The target surface covered by this nanobody combined a few strands with their neighboring loops, mixing charged side chains with an exposed tyrosine. It belongs to a DUF371 domain-containing protein from unclassified Candidatus Bathyarchaeota. Every structure and binding outcome here came from computation, with nothing measured experimentally.

Target sequence: MAVEVVRARGHPSVRAEHPTTLEITREEELTPRGDCIIAVGADKAAKDLSEEFKRLARSEEATITMTIEVPSLGLREVITGRGHPGLTFDHPTDMVVRKSDYVCGRTVAIRADKAAKDLSRELVRALRDPRTEVIIRLEVKLPPHRPLPAT

Starting nanobody: QVQLVESGGGLVQPGGSLRLSCAASGRGAALDNFDELAWFRQAPGQGLEAVATIIVDRDSAYYADSVKGRFTISRDNSKNTLYLQMNSLRAEDTAVYYCAANDEGDPPQIYWGQGTLVTVSS

Folding the sequences together gives this model.
Amino acid sequence: MAVEVVRARGHPSVRAEHPTTLEITREEELTPRGDCIIAVGADKAAKDLSEEFKRLARSEEATITMTIEVPSLGLREVITGRGHPGLTFDHPTDMVVRKSDYVCGRTVAIRADKAAKDLSRELVRALRDPRTEVIIRLEVKLPPHRPLPAT
Amino acid sequence: QVQLVESGGGLVQPGGSLRLSCAASGRGAALDNFDELAWFRQAPGQGLEAVATIIVDRDSAYYADSVKGRFTISRDNSKNTLYLQMNSLRAEDTAVYYCAANDEGDPPQIYWGQGTLVTVSS
């Protein structure tokens, strides 16, 4: 099991209407066209996750849980997805959770049960405030006694 | 039906260049309809590797470290075609190259070309 904590902020252009993806980015700017982005100014991207997290996530048997919190308002959303051996974790600014199984350098979880559109609208309204602090917790678990893939 | 057809592969000497093309056709195949457009490769005995990606809604490109500075992904929407310019080719670039179009709609769908072989050899 490994855990990552990512700190980010809201932005006035957060729409959170993308049906199959959800994104957190280190970038500070967001246009309305970016309807998967839910938080900006993150202090970590896919590249910055720990080597232990990356190693454990490189398995289809891994369960990846993303918890999105706005502590000032007591708001919380939990997203569950899967790992994949093809996860490279090498994108310098982005992390993307996907309902699909598409794997690239910014993908951090696939086959997720929620995407941006599935977040409660109360949470999305809070995310439109650039002063809102957002805490994103990523957790990866493997089943007991599951051999890790060779690297 | 979205169809992707690659062309431009072949035999090239180390240090040489090739330009791959991927023509997209069919209903819903306009390049702006996709979330990502990418080139993947598969060398003999290895898995698929994403080498270059356009993130469509940002019109930005991202590259694997192994090809950064040597490969350039681009597109021409008027020809509905994705490109990979490959410069300073090395023997380790030998692979079958596939274009991919990722549609993160509902349901999500990945479209793949049939591949084009690139061989880098003396």

Numbering runs sequentially along each chain. At the start, the binder's E36 formed salt bridges with target R98 and R106, while its E104 paired with R98 and hydrogen-bonded to target T20 and S100. Binder F40, N102 and I110 gathered around target Y102. Each mutant of the nanobody was compared with the parent sequence, meaning the best design up to that point.

The first mutant was S60R/G105S. S60 in CDR2 had no stable target contact, and G105 in CDR3 only grazed target T20. Predicted binding was greatly reduced, and the mutant could not be placed reliably on the target. Glycine may have allowed a loop shape that serine disfavors, although the mutations were not tested separately.

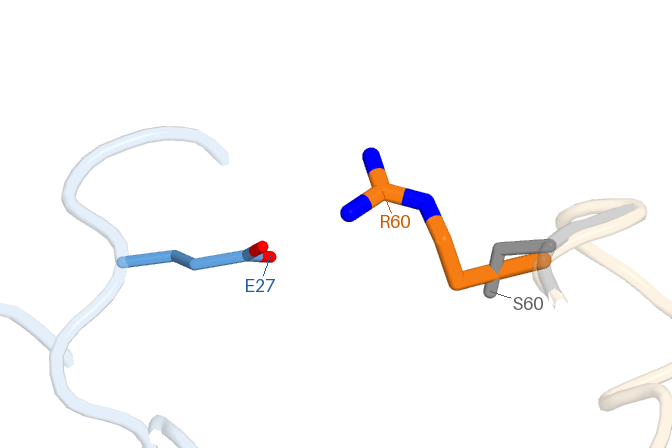
S60R near target E27, overlaid on the parent's pose, with the old side chain gray, the new one orange and target residues blue. These views use one predicted model apiece and draw its polar contacts as dashes; the description keeps to bonds found in a majority of the models.

R58H/N102I replaced a CDR2 arginine that formed salt bridges with target E23 and D94, and a CDR3 asparagine resting against target Y102. Predicted binding was essentially unchanged, so the parent sequence stayed. I102 still touched the tyrosine, while H58 had no lasting partner. The lost salt bridges may have been offset by relief of the repulsion between binder R58 and target R106, or by the isoleucine.

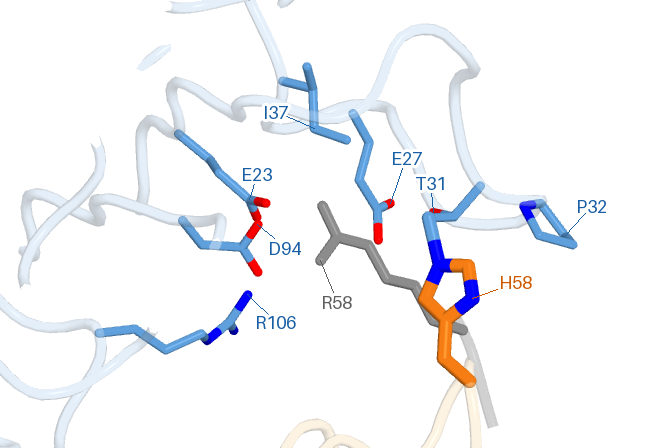
R58H with target E23, D94 and R106 among the surrounding residues.

In D57S/D106E, the CDR2 aspartate had brushed target R33 and G34, and the CDR3 aspartate had no consistent partner. Computed binding went up sharply, and this became the parent sequence. S57 still skimmed R33, while E106 now lay against target P19. Glutamate's extra methylene may have supplied useful reach, and removing a charge at position 57 may also have mattered, so neither mutation could take sole credit.

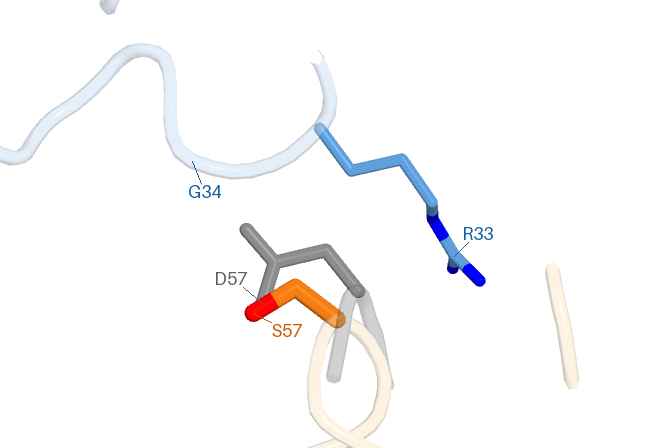
D57S beside target R33 and G34.

Y62F/I110V trimmed both side chains. Y62 in CDR2 had lain along target D90, H91 and P92, hydrogen-bonding to D90, and I110 in CDR3 had touched target Y102. The pair was predicted to be harmless, but offered no clear gain and was not kept. F62 and V110 preserved the packing without the bonds to D90, suggesting that the ring mattered more than its hydroxyl.

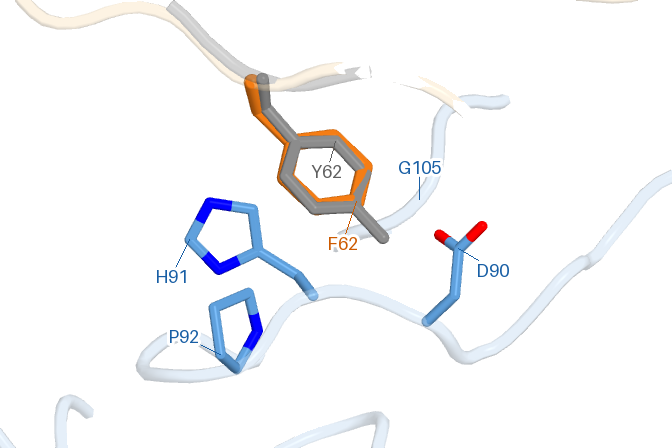
Y62F with target D90, H91, P92 and G105.

Next came A30F/E106D, which enlarged a CDR1 alanine with no regular target contact and restored aspartate at the position touching target P19. The mutant was far inferior by the score. F30 found no partner and D106 still touched P19, so the contacts did not explain the drop. It fitted a preference for glutamate at binder position 106, though phenylalanine could also have disturbed CDR1.

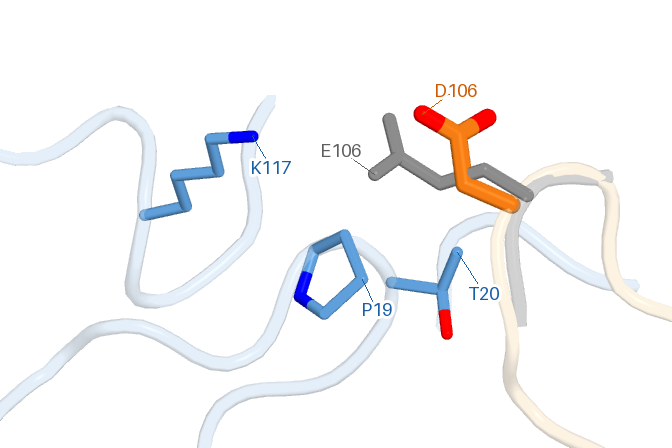
E106D near target P19, T20 and K117.

I55K/E104Q altered a CDR2 isoleucine lying against target R106 and the CDR3 glutamate that engaged target T20, T21, R98 and S100. Computed binding fell steeply, with no dependable model of the complex. Lysine would bring positive charge toward R106, and neutral glutamine cannot form a salt bridge with R98. Either could plausibly have spoiled the match to this basic patch.

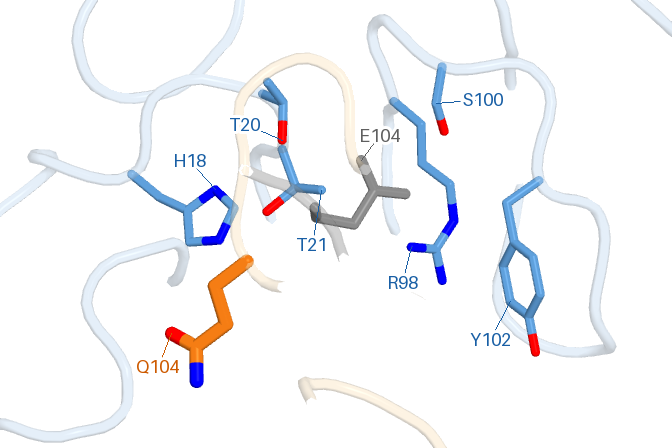
E104Q overlaid on the parent's pose, near target T20, T21, R98 and S100.

E36D/I55E shortened the CDR1 glutamate that bridged target R98 and R106, and put an acid in place of the isoleucine against R106. The combination was predicted to be very harmful. Yet D36 kept its salt bridges, and E55 paired with R106 and hydrogen-bonded to target H91. E55 also sat near the negative charge of target D94, and binder Y62 lost contact with target D90. Repulsion and the cost of burying a charge may have outweighed the added bonds.

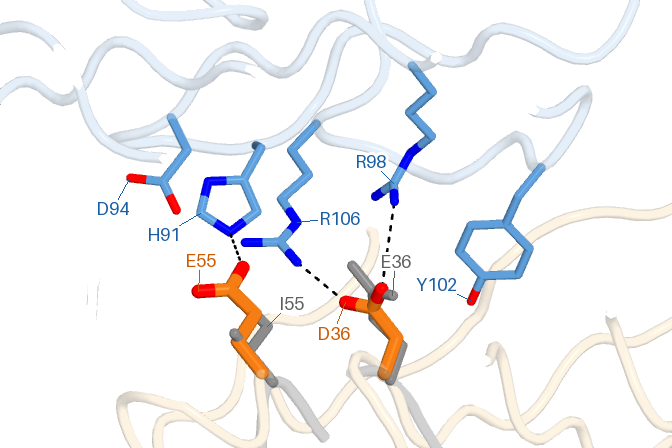
E36D/I55E among target H91, D94, R98, Y102 and R106.

Both mutations of R58N/Y62L lay in CDR2. In the parent sequence, R58 now reached target E27 as well as E23 and D94, while Y62 covered target D90 through P92. Predicted binding dropped a long way, and no trustworthy binding arrangement emerged. Histidine and phenylalanine had been tolerated at these positions, so perhaps the smaller, nonaromatic replacements filled the space poorly.

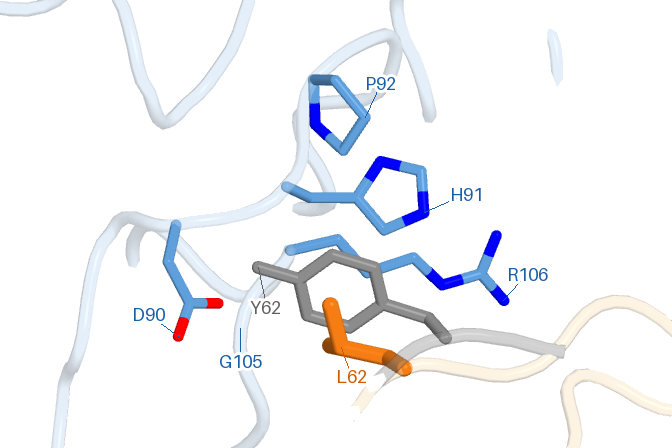
Y62L beside target D90, H91 and P92.

P108R/I110L changed the CDR3 residues resting on target S100 and Y102, respectively. It was expected to hurt, though less severely than the earlier losses. Both contacts survived, and R108 added a salt bridge to target D101, leaving no obvious cause in the contacts. Proline's rigidity may have been worth more than that bridge, or leucine may have fitted less well than the beta-branched isoleucine and valine.

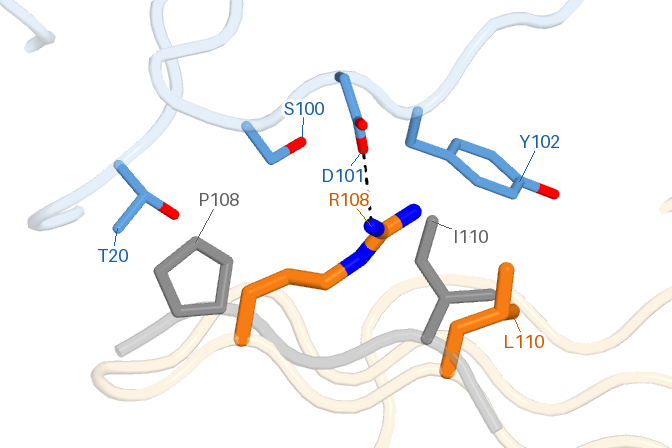
P108R/I110L with target T20, S100, D101 and Y102.

With E36W/I55N, tryptophan replaced the glutamate paired with target R98 and R106, and asparagine replaced the isoleucine against R106. This mutant was markedly inferior by the score, and its position on the target was uncertain. Likely causes included swapping a complementary charge for a bulky ring and losing nonpolar contact with the arginine.

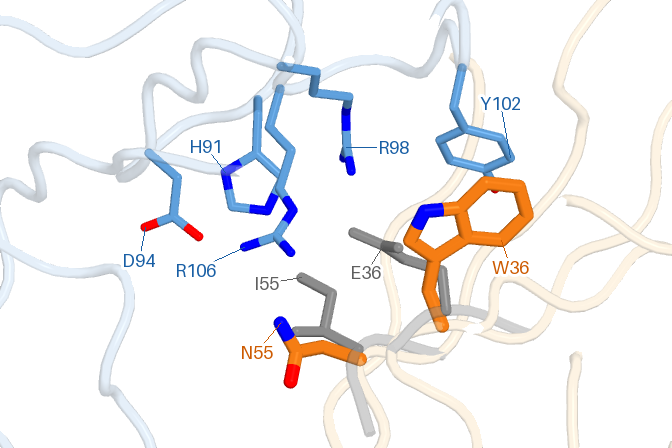
E36W/I55N overlaid on the parent's pose, near target R98, Y102 and R106.

I55W/P108Q exchanged the same isoleucine beside target R106, along with the proline touching target S100. Computed binding went down heavily, leaving no reliable contacts to inspect. Tryptophan is largely nonpolar but may have been too big for the site, while glutamine may have loosened CDR3.

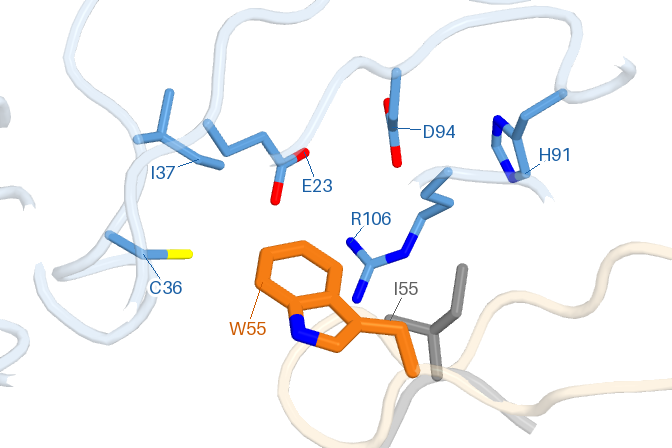
I55W amid target residues including H91, D94 and R106.

R58N/N102D removed the arginine facing target E23, E27 and D94, and placed a negative charge where asparagine had met target Y102. It was predicted to be strongly harmful, and no convincing complex formed in the model. Since isoleucine had been tolerated at binder position 102, charge beside the aromatic ring was one suspect. However, R58N had also appeared in an earlier large loss.

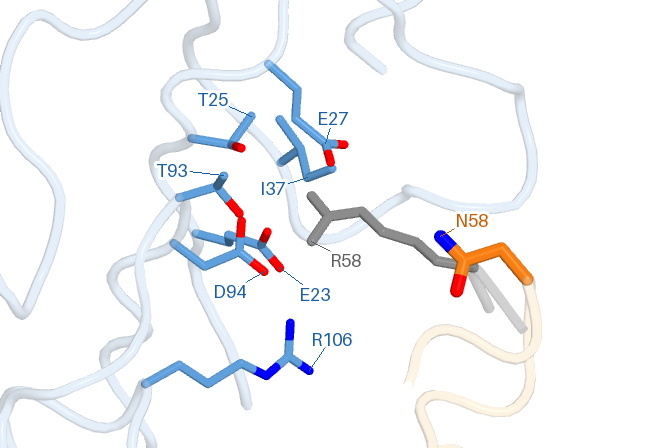
R58N overlaid on the parent's pose, near target E23, E27, D94 and R106.

I55E/R58S changed the isoleucine on target R106 together with the arginine on the neighboring acidic patch. Predicted binding was much reduced, and the binder's placement was unresolved. Adding an acid while removing a base made CDR2 more negative, which probably suited target E23, E27 and D94 poorly.

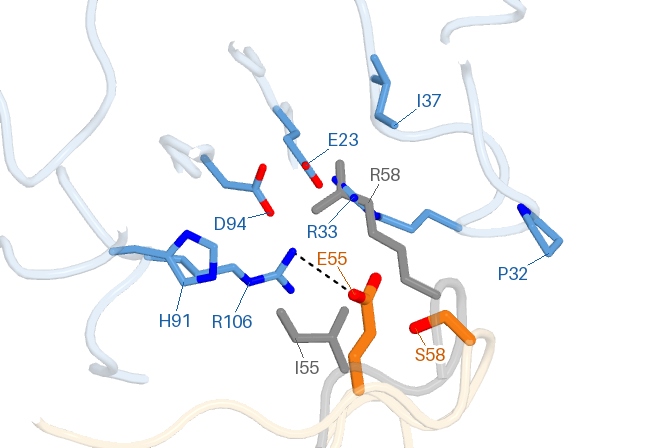
I55E/R58S with target residues including E23, H91, D94 and R106.

S60R/Q109K put positive charges at a CDR2 and a CDR3 position, neither of which had a persistent target contact. Predicted binding was improved, and the mutant became the parent sequence. R60 formed a salt bridge with target E27, binder V56 gained a backbone hydrogen bond to target R33, and K109 remained without a partner. The new bridge was the likeliest explanation, though it was not isolated. This also cast suspicion on G105S in the first mutant, where S60R had appeared in a different background.

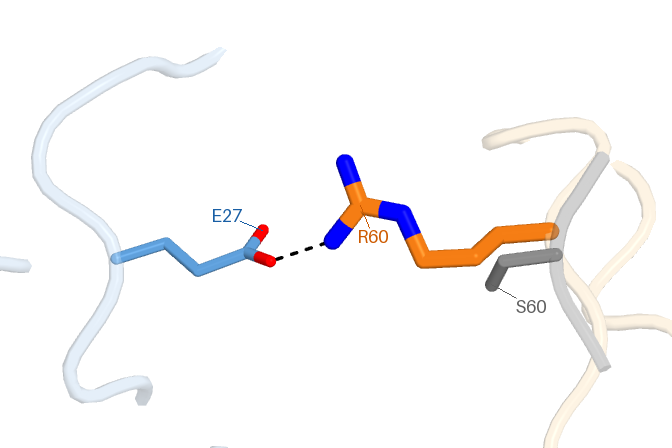
S60R beside target E27.

N102Q/E106T lengthened the asparagine on target Y102 and replaced the glutamate that touched target P19 and, in this parent sequence, paired with target K117. The pair was expected to hurt badly, and it yielded no credible bound structure. Threonine lacks glutamate's reach and charge, so losing the K117 bridge was a plausible cause, as was crowding of the tyrosine by glutamine.

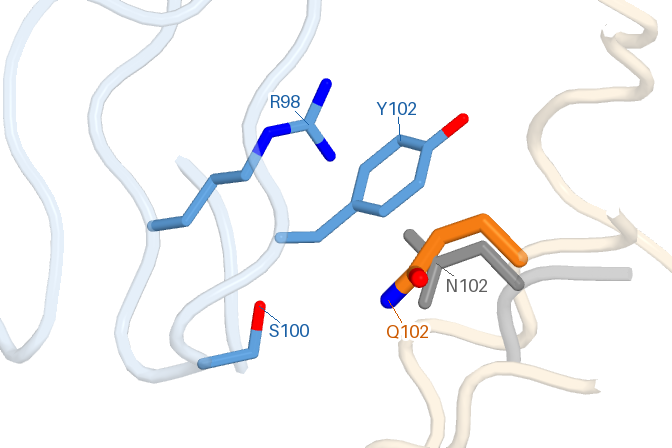
N102Q near target R98, S100 and Y102.

The best design overall therefore carried D57S/S60R/D106E/Q109K. It was far superior to the start by the score, with a moderately confident predicted interface.

Final nanobody: QVQLVESGGGLVQPGGSLRLSCAASGRGAALDNFDELAWFRQAPGQGLEAVATIIVSRDRAYYADSVKGRFTISRDNSKNTLYLQMNSLRAEDTAVYYCAANDEGEPPKIYWGQGTLVTVSS

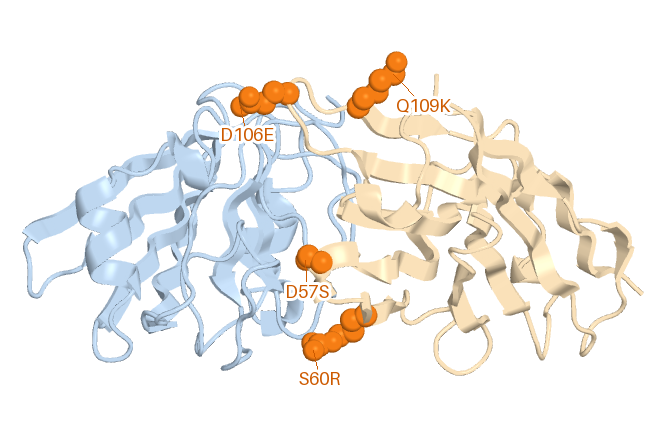
The final complex, with the target pale blue, the binder pale orange and side chains that differ from the start as orange spheres.

Because mutations always came in pairs, the preferences at individual positions remain inferences. The predictions favored a binder that matched this target's charges patch by patch. Glutamates at binder positions 36 and 104 served the basic patch of target R98 and R106, and another at 106 reached target P19 and K117. Arginines at binder positions 58 and 60 faced the acidic patch of target E23, E27 and D94, alongside a neutral serine at binder position 57. Histidine was tolerated at 58.

For packing, the predictions favored isoleucine at binder position 55, an aromatic ring at 62, and compact, uncharged residues against target Y102: asparagine or isoleucine at binder position 102, and isoleucine or valine at 110. They argued for keeping binder G105 and P108, and against shortening or neutralizing the interface glutamates, putting small polar residues at 58, or placing anything charged, polar or bulky at 55, even where it offered an extra salt bridge.